User: Which surface does this 72-residue minibinder cover on its target, N-alpha-acetyltransferase 40 from Araneoidea?

Target: MESFYNKSDWGWEDNFKLKELTDKDARFLIVRDSTDKIVGFSHFRFDMESNYPILYCYELQIENAIQRKGVGKHLMSILTLIAYKFKLVKILLTVFKDNTAGLNFYRNSLHFGRDESCPYDEEGKCYLILRKSIDKAEISNIKC

Starting binder: NEDDGEILRVDLIFNAVEDEDGEEIESLIFSQEFPPEDEEEDEEEFKARAREKLDKAFDSDGIKDILRRELF

Predicted starting complex, target first:
Amino acid sequence: MESFYNKSDWGWEDNFKLKELTDKDARFLIVRDSTDKIVGFSHFRFDMESNYPILYCYELQIENAIQRKGVGKHLMSILTLIAYKFKLVKILLTVFKDNTAGLNFYRNSLHFGRDESCPYDEEGKCYLILRKSIDKAEISNIKC
Amino acid sequence: NEDDGEILRVDLIFNAVEDEDGEEIESLIFSQEFPPEDEEEDEEEFKARAREKLDKAFDSDGIKDILRRELF
Repeated sequence: MESFYNKSDWGWEDNFKLKELTDKDARFLIVRDSTDKIVGFSHFRFDMESNYPILYCYELQIENAIQRKGVGKHLMSILTLIAYKFKLVKILLTVFKDNTAGLNFYRNSLHFGRDESCPYDEEGKCYLILRKSIDKAEISNIKC
Repeated sequence: NEDDGEILRVDLIFNAVEDEDGEEIESLIFSQEFPPEDEEEDEEEFKARAREKLDKAFDSDGIKDILRRELF
């Protein structure tokens, strides 16, 4: 965890990250503690994939979320509700194959699967593209 | 209150909402506190609260009108 934070070099990546975060299409979930300090966030956007509307989760970062059970799961539940509200067909994200904690979280805890756009293993890519489909069974279980 | 549990909240924010003068404003769509850390699997209640706030945020007359002009 320490090396991950140290790799966020403010000098080199700050201009690119700032442009990404100030993009007019950027949407955020911001997690704050009782002192208003940001302790986690998700950056997502609405997009079109082959004429199908989707939610693309660009980032999900939580400083102590795993130690405080369920924060990441709750963020994904909010993204799922947003996708349903706006009639999006799926949530997509990209995760590096060596991010073992992230893969376990998305695939095993949140039940994401490989998307049809995901590279085949033979292509040798260092990442997977994962999907959570928005379907009517999820809708029926939300009895509001 | 040395044992005050850390109260976490999530804010949903959209960029690029402008007021009537063309000034960009931050757009806080809703805010929700997480369940206390000692509660197990309150995901369905959390989702129900979040859904209600999401519906209010996009169905409120003032916010809905602003968002429609700037986002749709």

Expert: It covers a strand edge around the target's Phe28 to Arg32 and a neighbouring helix face, from Val71 to Phe86. All structures and binding effects here are computed, not measured. Each step mutates the parent, the best binder so far, and the contact partners named belong to the target.

User: Leu12 rests against Leu29, Phe44 and Ile82, while Ala50 grazes Ile78 and Leu81. Are tyrosine in place of Leu12 and valine in place of Ala50 worth keeping?

Expert: No, predicted binding declines. Tyr12 adds Arg27 and Val50 sits more snugly, but the binder's Phe14 and Arg51 lose Phe46 and Leu81, respectively. The added bulk may displace neighbours.

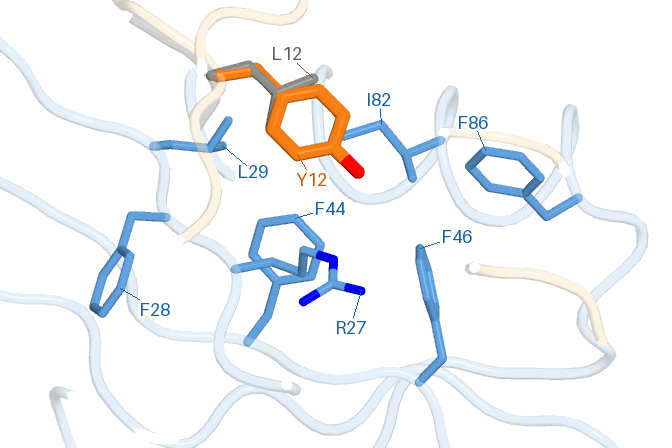
Tyrosine in place of Leu12, with the old side chain gray, the new one orange, and target residues including Leu29, Phe44 and Ile82 blue. Throughout, dashed lines are the polar contacts of just the one model drawn; the description keeps to bonds found in a majority of the models.

User: Asp11 forms a salt bridge with Arg32, Asn15 hydrogen-bonds to the backbone around Asp23, and Phe34 touches Val31, Val71 and His74. With tyrosine, tryptophan and asparagine in their respective places, does the binder hold more tightly?

Expert: Seemingly not; its predicted grip loosens greatly, and no reliable placement emerges. Lost polar bonds or aromatic packing could be responsible.

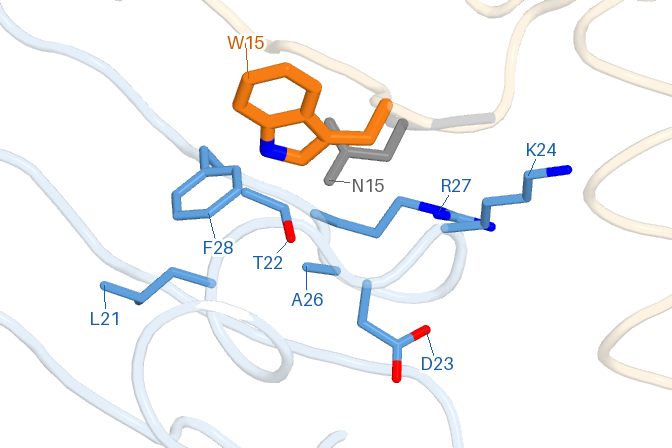
Tryptophan in place of Asn15, near the target's Asp23, Lys24 and Ala26.

User: Arg9 pairs with Asp36, as Asp11 does with Arg32. Do tryptophan in place of Arg9 and valine in place of Asp11 make a stronger binder than the parent?

Expert: No, it is predicted to be far weaker, with no trustworthy bound arrangement. Two hydrophobic side chains may suit this charged patch poorly.

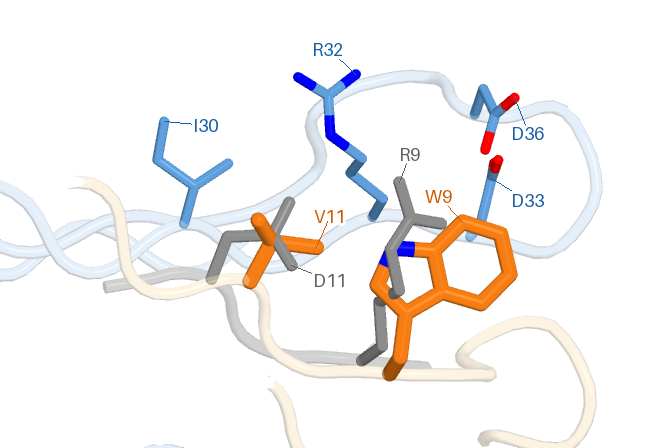
Tryptophan in place of Arg9 and valine in place of Asp11, near the target's Arg32 and Asp36.

User: Glu6 has a backbone hydrogen bond to Arg68, Phe14 lies against Arg27 and Phe46, and Phe72 has no lasting partner. Is binding lost with alanine, leucine and glutamate in their respective places?

Expert: Yes, modelled binding declines. Ala6 loses the bond and Leu14 keeps only Arg27, perhaps because leucine cannot reach as far as the ring.

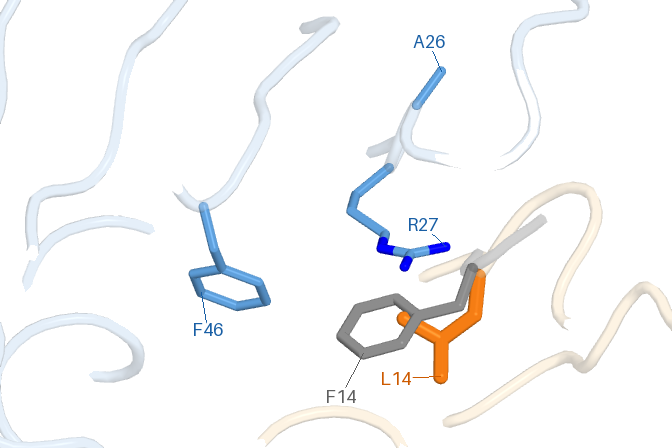
Leucine in place of Phe14, near the target's Arg27 and Phe46.

User: Neither Gln32 nor Asp65 steadily touches the target. Is methionine in place of Gln32, with glutamate in place of Asp65, bad news for binding?

Expert: No, the prediction is good news, and this becomes the parent. Neither new residue engages the target. The binder's Val10 trades Leu75 for Val31 and its Phe72 reaches Met48, but the contacts offer no clear explanation.

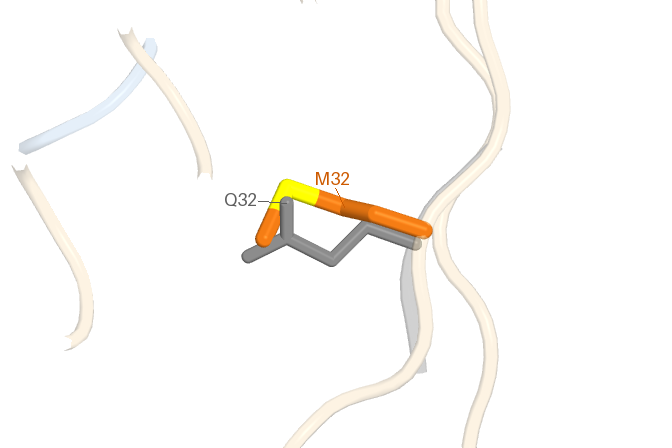
Methionine in place of Gln32, with no target residue close enough to draw.

User: Pro36 has no steady partner, Glu37 brushes Arg68 and Lys69, and Leu54 sits on Leu81 and Ile82. Are alanine, lysine and isoleucine in their respective places favourable?

Expert: Yes, they are predicted to be favourable, and all three carry forward. Ile54 adds Lys85 and the binder's Asp38 meets Lys69, although Asp11 loses its salt bridge. Ala36 and Lys37 make no stable contact. Isoleucine's branching may fit the helix better, but its share is not isolated.

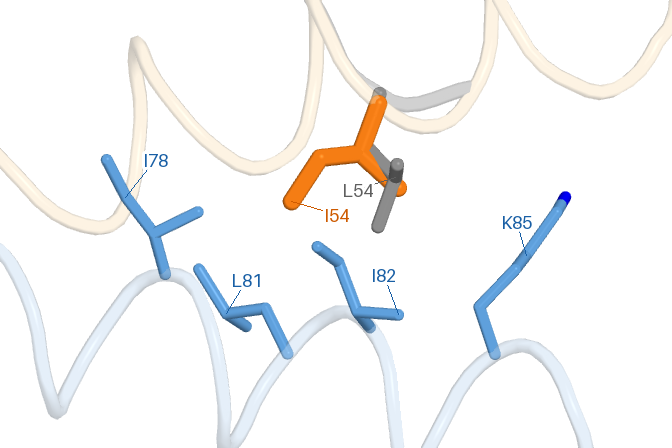
Isoleucine in place of Leu54, near the target's Leu81, Ile82 and Lys85.

User: Glu6 now lies near the like-charged Asp33, and Glu44 has no regular partner. Would asparagine in place of Glu6 and aspartate in place of Glu44 be worth adopting?

Expert: Not especially; computed binding barely changes, so the parent stays. Asn6 holds nothing steadily and Asp44 only skims Asn141, suggesting that the repulsion removed matters little.

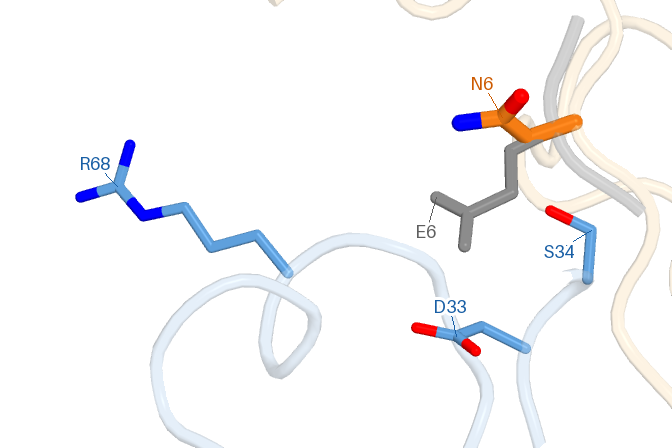
Asparagine in place of Glu6, near the target's Asp33, Ser34 and Arg68.

User: Arg9 pairs with Asp36, Lys47 touches Ser77 and Ile142, and Arg51 touches Leu81 and Lys143. Do glutamate, methionine and tyrosine in their respective places tighten the hold?

Expert: Seemingly not; the modelled grip loosens. The binder shifts, and Tyr51 spreads over Leu81, Tyr84, Lys85 and Ile142, while Met47 scarcely reaches its partners. Glu9 faces Asp36, so repulsion may outweigh the new packing.

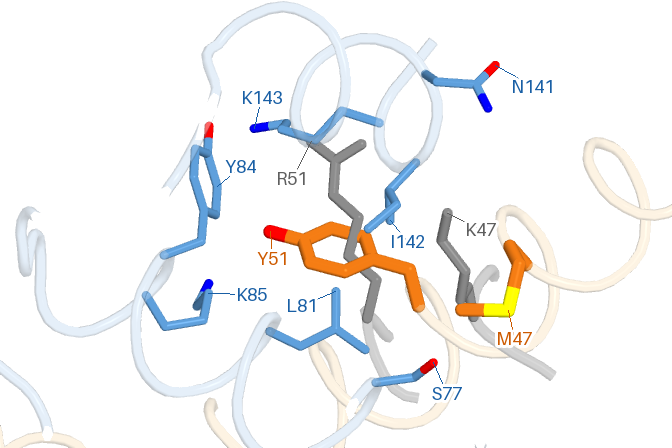
Tyrosine in place of Arg51 and methionine in place of Lys47, near the target's Ser77, Leu81 and Tyr84.

User: Asp38 leans on Lys69, and Phe72 on Met48 and Pro53. Is the variant with glycine in place of Asp38 and histidine in place of Phe72 stronger than the parent?

Expert: No, it is predicted to be equivalent and is not kept. Both positions largely let go, while the binder's Ile63 and Ile66 gain Phe86, which may compensate.

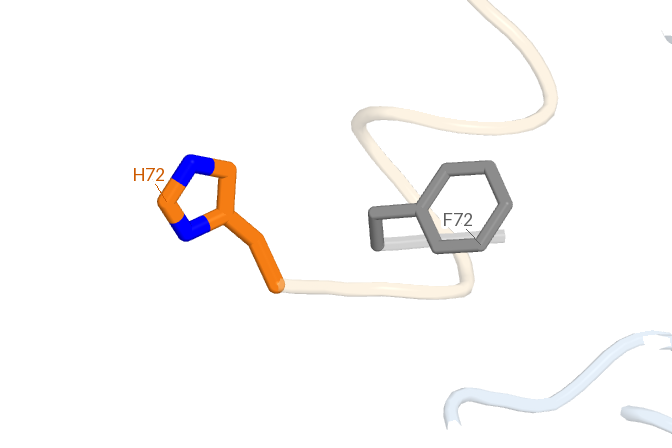
Histidine in place of Phe72, with the old binder overlaid on the new pose and no target residue near enough to draw.

User: Val17 and Ala36 both lack lasting target contacts. Is binding lost with isoleucine in place of each?

Expert: Yes, predicted binding falls sharply, and the binder cannot be placed with confidence. The parent's contacts do not explain why.

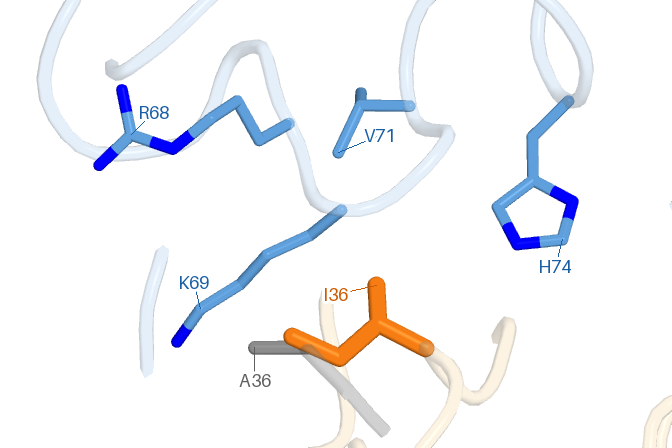
Isoleucine in place of Ala36, near the target's Lys69, Val71 and His74.

User: Ile13 pairs its backbone with Phe28, Arg51 touches Leu81 and Lys143, and Ile54 covers Leu81, Ile82 and Lys85. Are lysine, aspartate and tyrosine in their respective places bad news?

Expert: Yes, very bad news for predicted binding. Lys13 keeps the backbone bond, but the binder shifts: Asp51 moves to Ile142, and Tyr54 to His74 and Ile78. Tyrosine may be too large for isoleucine's seat, and aspartate too short and polar to cover Leu81.

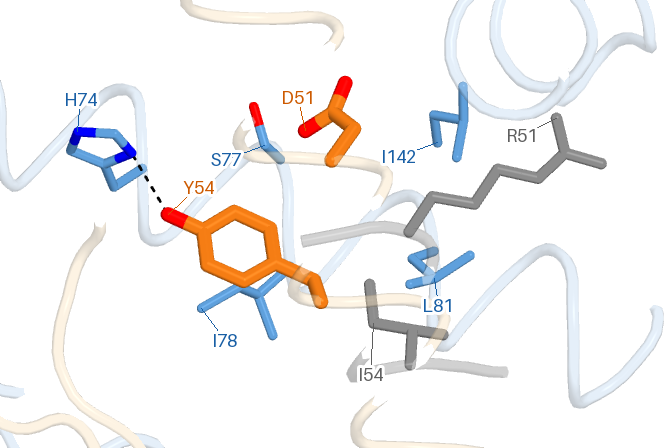
Tyrosine in place of Ile54 and aspartate in place of Arg51, with the old binder overlaid on the new pose, near the target's His74, Ile78 and Ile142.

User: Ala16 grazes Lys24, while Glu43 lies against Lys73 and His74 and hydrogen-bonds to His74 and Ser77. Are asparagine in place of Ala16 and leucine in place of Glu43 worth keeping?

Expert: Yes, computed binding improves, making this the parent. Asn16 settles against Lys24, and Leu43 retains the packing without the hydrogen bonds. The binder's nearby loop closes in, with Lys37 bonding backbone to backbone with Lys69. That closer fit may explain the gain, though neither mutation can be credited alone.

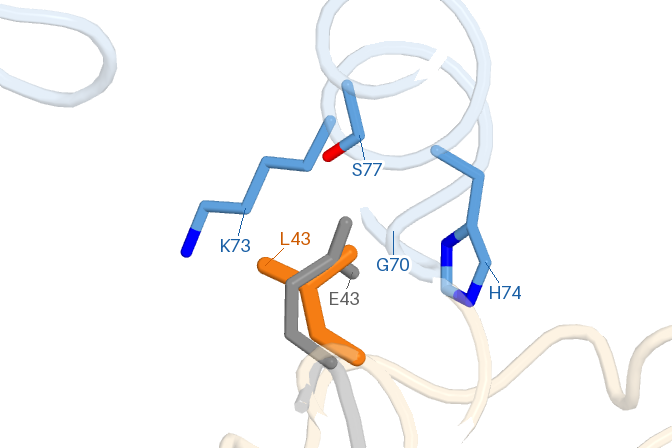
Leucine in place of Glu43, near the target's Lys73, His74 and Ser77.

User: Arg9 still pairs with Asp36, and the binder's own Phe46 rests on His74 and Ile78. Does it hold tighter with glutamine in place of Arg9 and methionine in place of Phe46?

Expert: Seemingly not; the predicted grip is far looser. Gln9 keeps only its backbone bond to Arg32, Met46 just brushes His74, and the binder's Val10 also leaves Ile78. Losing both a salt bridge and hydrophobic cover probably accounts for it.

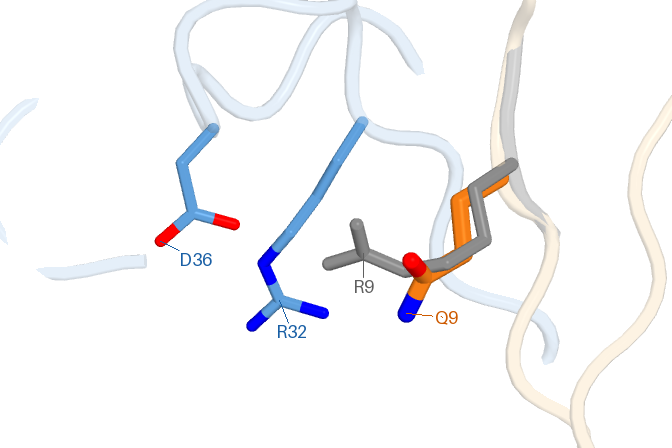
Glutamine in place of Arg9, near the target's Arg32 and Asp36.

User: Leu8 touches Val31 and Asp33, Asp11 again pairs with Arg32, and Leu12 sits among Leu29, Phe44 and Ile82. Do alanine, glutamate and phenylalanine in their respective places make a stronger binder?

Expert: No, it is modelled as weaker. Glu11 and Phe12 keep the same partners, but the binder shifts, and its Ala8 and Val10 both lose Val31. Resizing these side chains may unsettle the strand.

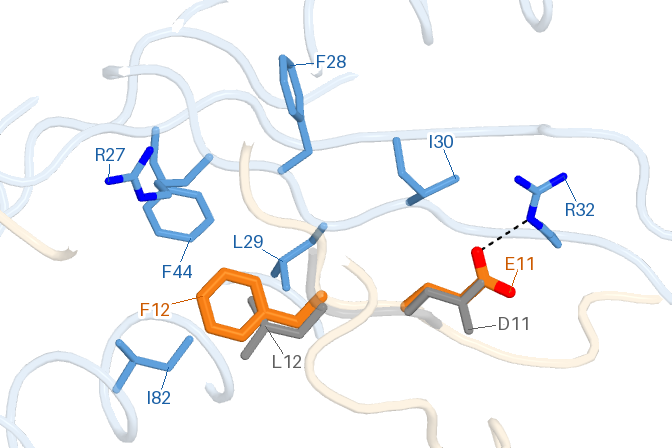
Phenylalanine in place of Leu12 and glutamate in place of Asp11, near the target's Leu29, Arg32 and Phe44.

User: Phe34 covers Val71 and His74, Lys37 bonds to Lys69, and Leu71 touches Asp47 and Met48. Is binding lost with serine, glutamine and methionine in their respective places?

Expert: Yes, expected binding drops steeply. Ser34 hydrogen-bonds to His74, Gln37 preserves the backbone bond, and Met71 moves to Phe46, Pro53 and Leu88. The missing ring is a plausible cause, since serine cannot replace its broad surface.

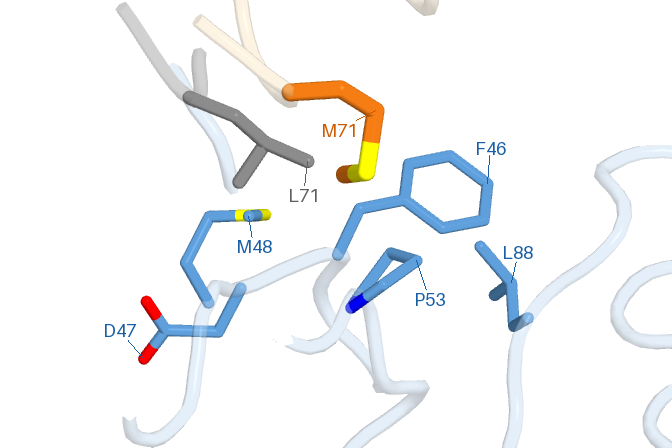
Methionine in place of Leu71, near the target's Phe46, Pro53 and Leu88.

User: Lys37 holds Lys69 through its backbone, and Arg51 lies on Leu81. Are threonine in place of Lys37 and lysine in place of Arg51 bad news?

Expert: Neither good nor bad in the prediction, so the parent stands. Both contacts survive, presumably because threonine offers the same backbone and lysine a similar hydrocarbon stem.

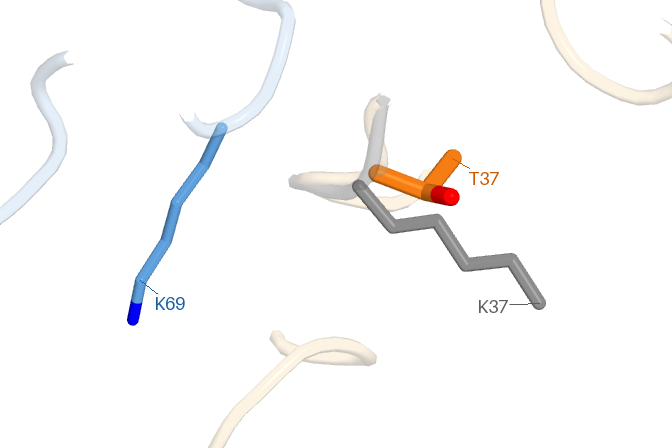
Threonine in place of Lys37, beside the target's Lys69.

User: Leu43 contacts Lys73 and His74, and Lys47 contacts Ser77. Is arginine in place of Leu43, with glutamate in place of Lys47, favourable?

Expert: No, it is predicted to be unfavourable. Arg43 hydrogen-bonds to His74 and Glu47 to Ser77, but arginine brings positive charge beside Lys73, and the binder's Ile63 and Ile66 lose contacts. Repulsion and lost packing may outweigh the new bonds.

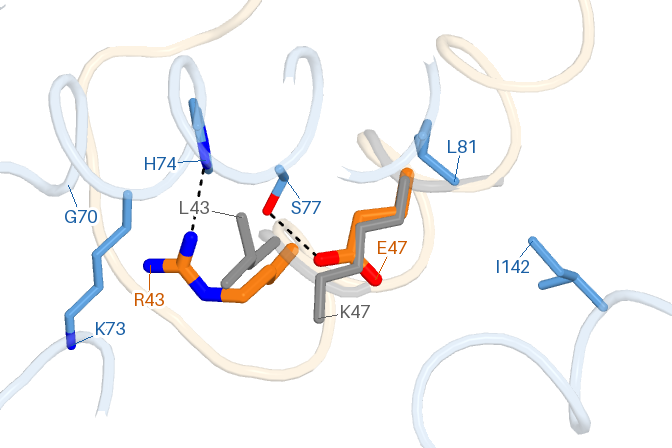
Arginine in place of Leu43 and glutamate in place of Lys47, near the target's Lys73, His74 and Ser77.

User: Which design is best overall?

Expert: The one carrying Asn16, Met32, Ala36, Lys37, Leu43, Ile54 and Glu65. It is predicted to bind far better than the start, with a confidently modelled interface.

Its sequence: NEDDGEILRVDLIFNNVEDEDGEEIESLIFSMEFPAKDEEEDLEEFKARAREKIDKAFDSDGIKEILRRELF

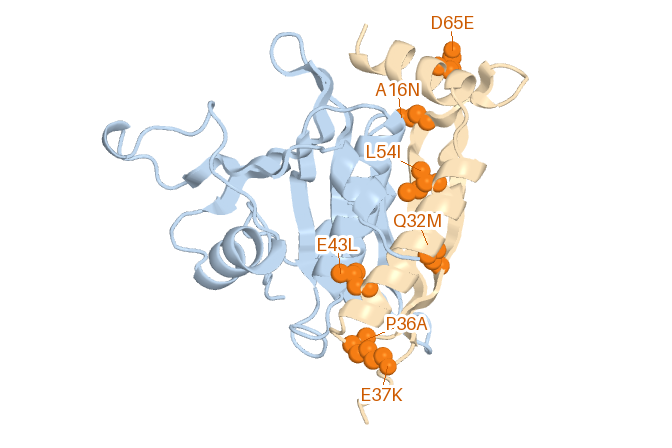
The final complex, with the target pale blue, the binder pale orange, and side chains that differ from the start as orange spheres.

User: What does this target want from a binder?

Expert: The predictions favour a strand that pairs with the target's backbone from Ala26 to Arg32. On that binder strand, they favour aliphatic Leu8, Val10 and Leu12, aromatic Phe14, positive Arg9 facing the target's Asp36, and compact, polar Asn15.

Against the target's helix, they favour the binder's aromatic Phe34 and Phe46, aliphatic Leu43 and Ile54, and a long arginine or lysine at position 51. The binder's Ile63, Ile66 and Leu67 extend the hydrophobic cover over the target's Phe86.

Because mutations come in groups, individual preferences remain inferences. Still, the predictions argue against enlarging binder positions 12 or 54, removing the rings at 34 or 46, giving up Arg9, or putting positive charge at 43, beside the target's Lys73.